The starting design was a nanobody (VHH) modelled against an Rrf2 family transcriptional regulator.

Target sequence: MSSTDSKDEALTVEHYKRKQPMISQKAKYALRAMVLLARAHAEDEALIIADISERQNIPKKFLEQILLDLKRHGLLDSRRGKNGGYMLLRPADQITFGEVLRIIEGPIAPLPCLSKMAYRKCEDCDGEKSCEIRRVFAEVADATRAVLDKTTIADAIADERLAPANLRGKARRR

Starting nanobody: QVQLQESGGGLVQPGGSLRLSCAASGTIFSEYSMGWYRQAPGKERELVASIGPNGKAAYAESVEGRFTISRDNVKNTLYLQMNSLKPEDTAMYYCRDSYSLSWGQGTQVTVSS

This is the structural model for those sequences.
Amino acid sequence: MSSTDSKDEALTVEHYKRKQPMISQKAKYALRAMVLLARAHAEDEALIIADISERQNIPKKFLEQILLDLKRHGLLDSRRGKNGGYMLLRPADQITFGEVLRIIEGPIAPLPCLSKMAYRKCEDCDGEKSCEIRRVFAEVADATRAVLDKTTIADAIADERLAPANLRGKARRR
Amino acid sequence: QVQLQESGGGLVQPGGSLRLSCAASGTIFSEYSMGWYRQAPGKERELVASIGPNGKAAYAESVEGRFTISRDNVKNTLYLQMNSLKPEDTAMYYCRDSYSLSWGQGTQVTVSS
């Protein structure tokens, strides 16, 4: 609604504190829940919402919506009864960080004109092929997808000291 | 863009067999996990089988031993071989890749005497 919401805002301490992280808190919670469920799956254990909430320090209301979204997209199932709860439906070595993020965040593209899932034409440029900004961020988008779509939940659990495919040092994990 | 087109559904008697196909367009087929899902009237959509880029498959308990998922990365085609079909297998069957998250129109499988 407001046409003045993004521009010429004076820099303040409050403005700096509102810098947006690359992924949302909901997405971070979803990834933490998936890692826990994958560890539990190795023990043939289903987890109730209360257990996931407590172990991962996730507010229950966020967790309920997260688990519903993940179940609707076929990553989790739920079971009733005294041994019931949530469990992985698909193997952890077939679930990537990219898939989880797309379920929770929707399209993961730095510009609308780079979205393969929710493309929107940029109203500010004459053509996508001549847009210098688009060319640079296409490379960023490609690199991001390559890492996220090659890194499985199982990879993150099995080898916390090694970076997947990107050759980063082990020390970053500790 | 990735587009998926399912085929191979039909009417079959209990105990019969069908083979579903899913033609995928795009160069990224071999890089992502693929899956078959189904939805019966009045029920939630459920996973039937999934297969990773390395060919490793997983199955819902209700179909294990009867259904076989496979992929052909040269033809960019996903398959579901369904044997020993039961009336409870009646549903609309959808294929899906782990990237697009969208659903196609599906192919109807009906198992009745």
């Amino acid at each position: 609604m407001s046409s003045t919401d993004s521009k010429d805002e004076a820099l303040t301490v409050e403005h700096y504190k509102r810098k947006q992280p690359m992924i949302s808190q909901k997405a971070k919670y979803a990834l933490r829940a998936m890692v826990l469920l994958a560890r539990a799956h190795a023990e043939d254990e289903a987890l109730i919402i209360a257990d996931i909430s407590e172990r991962q320090n996730i507010p229950k209301k966020f967790l309920e919506q997260i688990l519903l979204d993940l179940k609707r997209h076929g990553l989790l199932d739920s079971r009733r009864g005294k041994n019931g709860g949530y469990m992985l439906l698909r193997p952890a070595d077939q679930i990537t960080f990219g898939e989880v993020l797309r379920i929770i965040e929707g399209p993961i593209a730095p510009l609308p004109c780079l979205s393969k899932m929710a493309y929107r034409k940029c109203e500010d440029c004459d053509g996508e092929k001549s847009c210098e900004i688009r060319r640079v961020f296409a490379e960023v988008a490609d690199a991001t997808r390559a890492v996220l779509d090659k890194t499985t939940i199982a990879d993150a659990i099995a080898d916390e000291r090694l970076a997947p495919a990107n050759l980063r040092g082990k020390a970053r994990r500790r | 863009q990735v587009q998926l087109q399912e085929s191979g559904g039909g009417l079959v008697q209990p105990g019969g067999s069908l083979r579903l196909s899913c033609a995928a367009s795009g160069t990224i087929f071999s890089e992502y996990s693929m899956g078959w899902y189904r939805q019966a009237p009045g029920k939630e959509r459920e996973l039937v089988a999934s297969i990773g880029p390395n060919g490793k498959a997983a199955y819902a308990e209700s179909v294990e031993g009867r259904f076989t998922i496979s992929r052909d990365n040269v033809k960019n085609t996903l398959y579901l071989q369904m044997n020993s079909l039961k009336p409870e297998d009646t549903a609309m069957y959808y294929c899906r890749d782990s990237y697009s998250l969208s659903w196609g129109q599906g192919t109807q499988v009906t198992v009745s005497s």

Numbering runs sequentially along each chain, not by an antibody scheme. All structures and outcomes came from computation, and none was confirmed by experiment.

In the binder's CDR3, Arg96 engaged target His73, while Ser98, Tyr99 and Leu101 gathered around target Arg102. Tyr32 in CDR1 hydrogen-bonded to target Asp149, and Ser50 and Lys56 in CDR2 to target Gln94. Binder Leu47 and Ala58 lay along the target loop from Leu89 to Pro91.

## Mutant 1: three CDR3 positions

R96H/Y99H/L101N was strongly disfavored by the calculation relative to the starting design, the current lead. Binder Arg96 had hydrogen-bonded to the backbone of target His73, Tyr99 had rested against target Arg102 and Lys116, and Leu101 against Arg102 and Ile103. The smaller replacements may have lost that reach, but the mutant had no reliable pose, and no single change could be blamed.

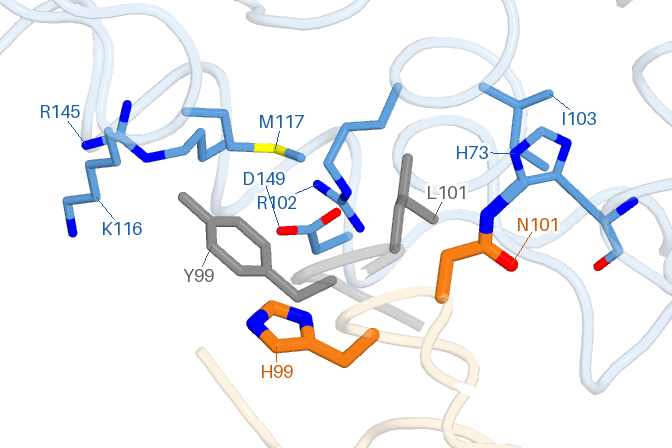
L101N and Y99H, with old side chains in gray, new ones in orange and target residues, including Arg102, Ile103 and Lys116, in blue. These views use one predicted model apiece and draw its polar contacts as dashes; only those that persist from model to model count as bonds in the text.

## Mutant 2: leucine at 98

S98L made a much poorer predicted binder. Binder Ser98 had formed a backbone hydrogen bond with target Arg102. Leucine could in principle keep such a bond, and its own placement was uncertain, so the contacts did not explain the loss.

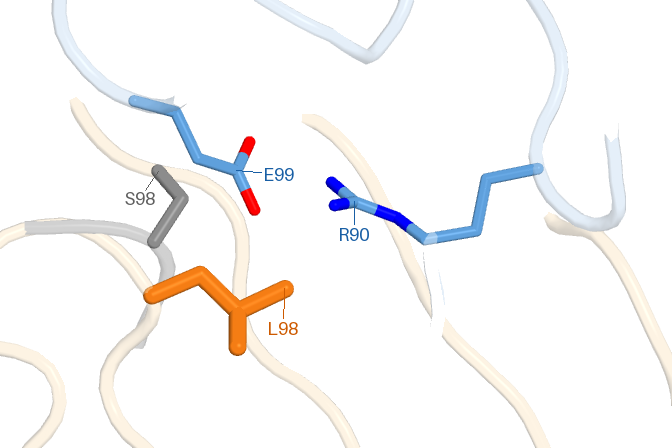
S98L beside target Arg90 and Glu99.

## Mutant 3: threonine at 98

With S98T, predicted affinity decreased. Threonine keeps serine's hydroxyl and adds only a methyl group, perhaps why it cost less than leucine. Whether the bond to target Arg102 survived was unclear.

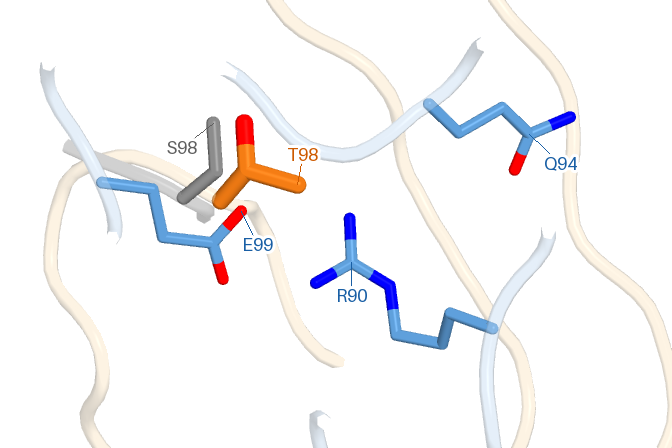
S98T with target Arg90, Gln94 and Glu99.

## Mutant 4: arginine at 98

S98R was far less likely to bind, by the model. No dependable pose emerged, but a long cationic side chain plausibly suited the neighborhood of target Arg102 less well than a small, neutral serine.

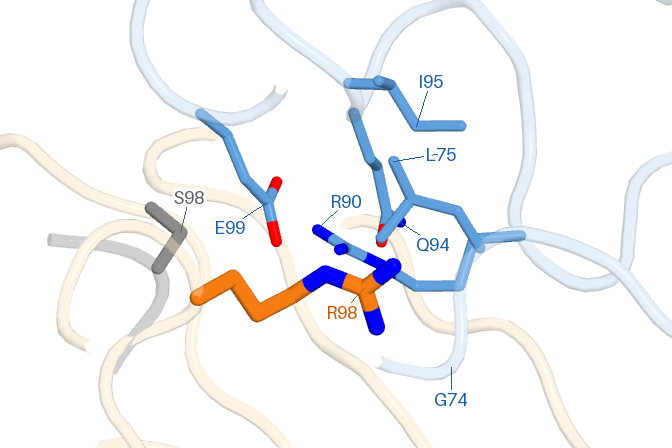
S98R laid onto the earlier pose, near target Leu75, Arg90 and Glu99.

## Mutant 5: tryptophan at 52

After G52W, the modelled interface deteriorated sharply. Binder Gly52 had only grazed target Gln94. There may have been no room for an indole ring, although the mutant's geometry was too uncertain to show a clash.

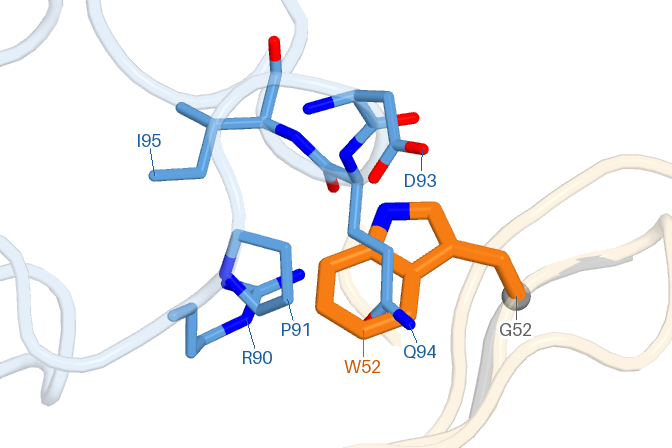
G52W overlaid on the earlier pose, with target Pro91, Asp93 and Gln94.

## Mutant 6: arginine at 33

The calculation heavily disfavored S33R. Binder Ser33 had made light contact with target Arg90 and Gln94. The new arginine could not be placed reliably; crowding and repulsion from Arg90 were both possible causes.

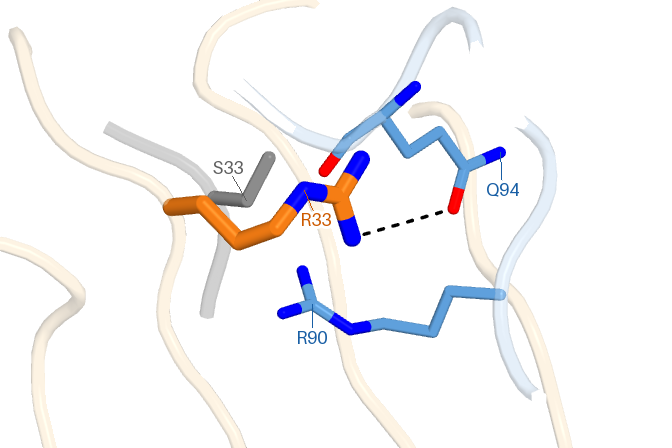
S33R beside target Arg90 and Gln94.

## Mutant 7: arginine at 50

S50R greatly decreased predicted affinity. Binder Ser50 had hydrogen-bonded to target Gln94, a short-range interaction that the much longer arginine probably could not reproduce. Its own contacts remained unresolved.

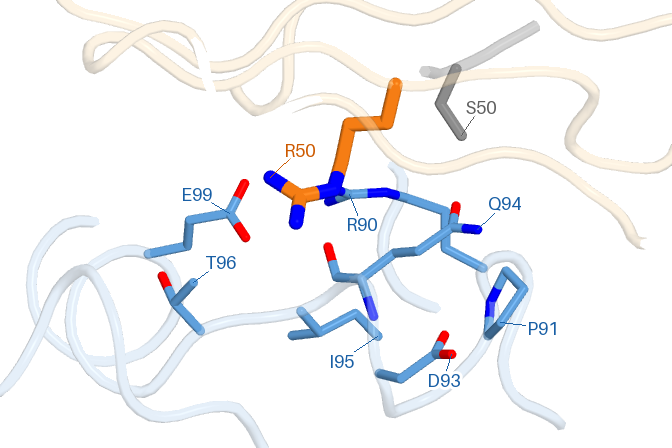
S50R among target Arg90, Gln94 and Glu99.

## Mutant 8: valine and two aspartates

Y32V/S98D/Y99D gave a far poorer predicted binder. It removed the binder rings that had lain against target Asp149, Arg102 and Lys116, and yielded no trustworthy pose. Aspartates might seem to complement those basic residues, but any attraction apparently failed to offset the combined cost.

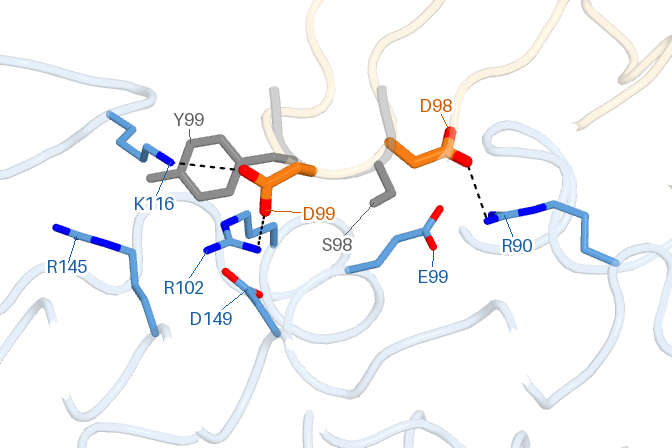
Y99D and S98D with target Glu99, Arg102 and Lys116.

## Mutant 9: a change in each CDR

E31L/P53A/S98T was strongly favored by the calculation and became the current lead, with all three changes carried forward. Binder Glu31 and Pro53 had lacked steady target contacts. The pose now shifted, with Leu31 against target Arg102 and Ala53 just brushing target Gln94. In place of serine's bond to Arg102, binder Thr98 made a backbone hydrogen bond with target His73, sat against Leu75 and hydrogen-bonded to Glu99.

Elsewhere, binder Tyr32 left target Asp149 for Glu99 and Arg102, Ser33 gained a backbone hydrogen bond with target Glu99, and Leu47 lost contact with target Arg90. Leucine plausibly suited the aliphatic stem of Arg102, while threonine offered both a methyl and a hydroxyl to a mixed surface. Because S98T alone had been disfavored, any benefit from it seemed to depend on the accompanying changes.

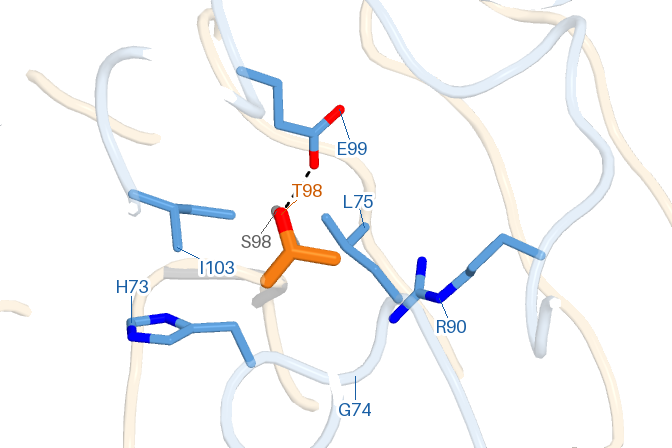
S98T, with the old binder laid onto the new pose, near target His73, Leu75 and Glu99.

## Mutant 10: alanine at 52

Adding G52A made the modelled interface deteriorate severely. Binder Gly52 had only skimmed target Gln94, and the alanine mutant had no settled pose. Together with the tryptophan result, this suggested very tight space or a backbone shape that needed glycine.

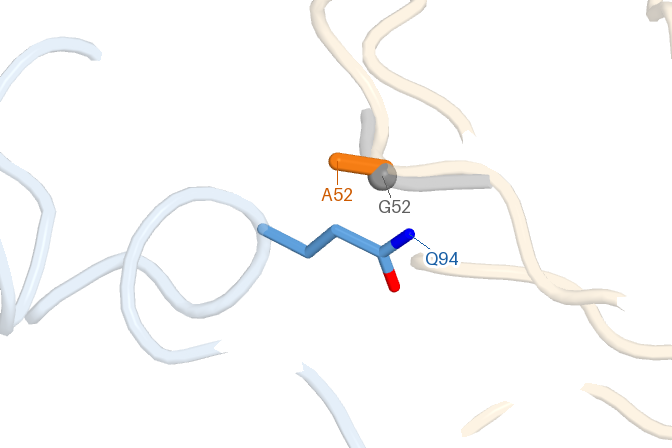
G52A superimposed on the earlier pose, beside target Gln94.

## Mutant 11: positions 31, 32 and 97

L31I/Y32R/D97N was, by the model, much less likely to bind than the current lead. Binder Leu31 and Tyr32 had both leaned on target Arg102, whereas Asp97 had no consistent target partner. Arginine at 32 may have repelled Arg102, but the new contacts were uncertain and the changes were not tested separately.

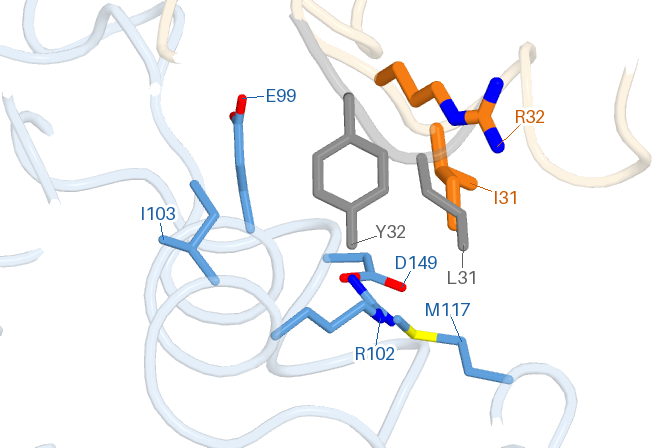
Y32R and L31I laid onto the earlier pose, with target Glu99, Arg102 and Ile103.

## Mutant 12: positions 35, 54 and 96

With G35T/N54G/R96Q, predicted affinity fell steeply. Binder Asn54 and Arg96 had hydrogen-bonded to the target backbone at Asp93 and Arg72, respectively, and Gly35 had lightly touched target Arg90. Lost bonds or added bulk could have contributed, but no reliable structure distinguished them.

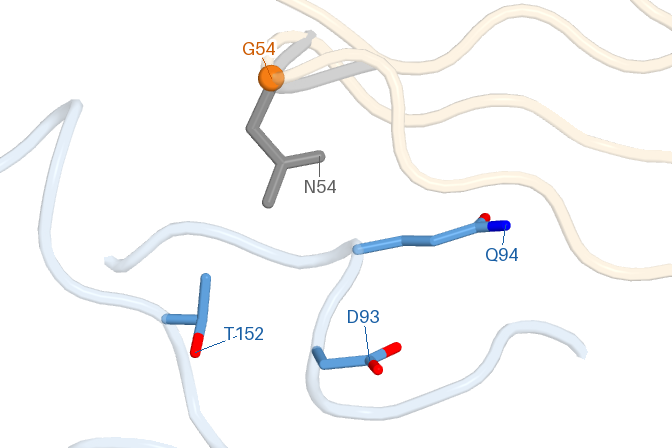
N54G overlaid on the earlier pose, near target Asp93, Gln94 and Thr152.

## Mutant 13: alanine at 50

S50A produced a much poorer predicted binder. Binder Ser50 had contacted target Arg90 and bonded to Gln94 through both backbone and side chain. Although the new pose was uncertain, alanine removes only the hydroxyl, so this and S50R pointed to that group's importance.

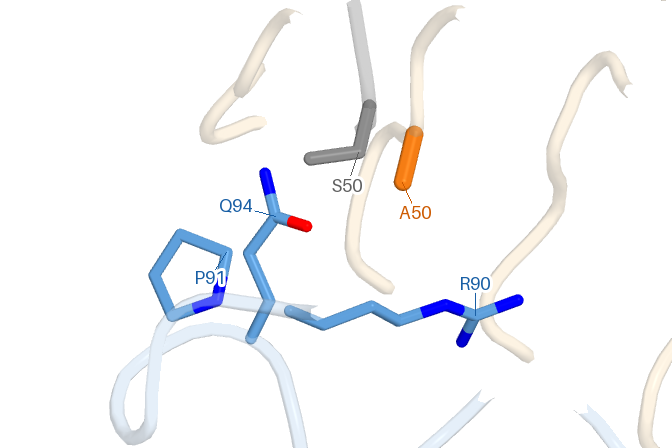
S50A with target Arg90, Pro91 and Gln94.

## Mutant 14: aspartate at 98

T98D was strongly disfavored by the calculation. Binder Thr98 had spanned target Leu75 and Glu99. Aspartate found no convincing placement, and its charge would probably suit neither the hydrophobic leucine nor the acidic glutamate.

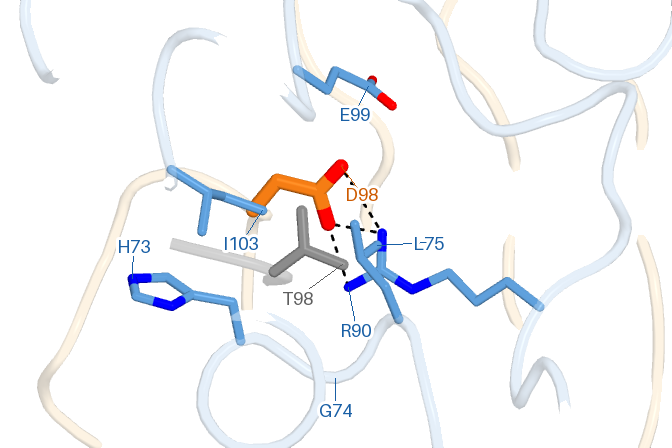
T98D among target His73, Leu75 and Glu99.

## Mutant 15: glycine at 99

With Y99G, the modelled interface improved, and the mutant became the current lead. Binder Tyr99 had made a backbone hydrogen bond with target His73 and rested on Met117; glycine kept only a faint contact with His73. Meanwhile, binder Ser33 gained a backbone hydrogen bond with target Arg90. The local losses did not explain the improvement, though a more flexible CDR3 may have let CDR1 settle better.

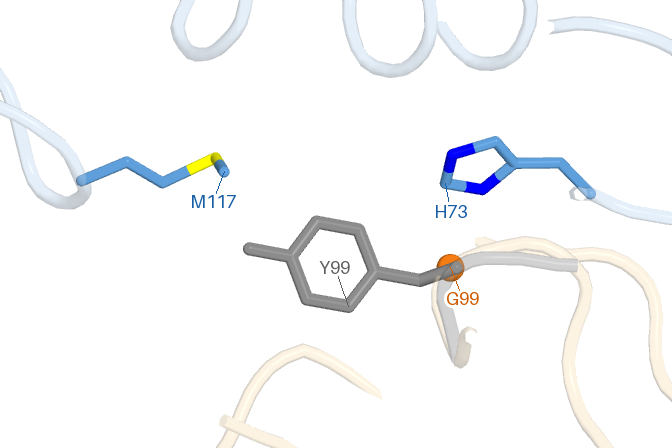
Y99G beside target His73 and Met117.

## The resulting design

The best design overall carried E31L/P53A/S98T/Y99G. It was a far better predicted binder than the start, with moderate confidence in its modelled interface.

Final sequence: QVQLQESGGGLVQPGGSLRLSCAASGTIFSLYSMGWYRQAPGKERELVASIGANGKAAYAESVEGRFTISRDNVKNTLYLQMNSLKPEDTAMYYCRDTGSLSWGQGTQVTVSS

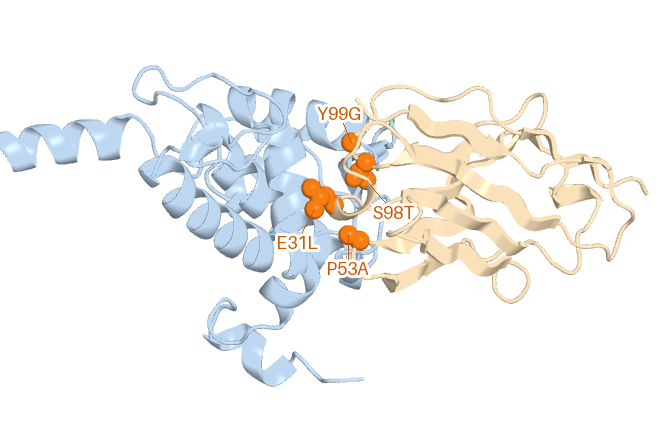
The final complex, with the target pale blue, the binder pale orange and side chains that differ from the start as orange spheres.

The predictions favored small polar binder residues against target Arg90, Gln94 and Glu99. Ser33 engaged all three, Ser50 offered a hydroxyl to Gln94, and Thr98 bonded to Glu99 while touching target Leu75. Threonine was favored only alongside Leu31 and Ala53, so these are best kept together, with glycine at 52 and 99.

Around this center, the favored design set nonpolar or aromatic side chains against the target: binder Leu31 and Tyr32 on Arg102, Ile28 on Met117, Leu47 on Leu89, Ala58 on Pro91, and Leu101 on Arg72 and His73. Binder Tyr37 hydrogen-bonded to target Arg90, while Asn54 bonded to the backbone of target Asp93 and Lys56 formed a salt bridge with it. None of these surrounding positions was varied alone.

The predictions argued against arginine at binder positions 33, 50 and 98, leucine or aspartate at 98, removing the hydroxyl at 50, and adding even a methyl group at 52.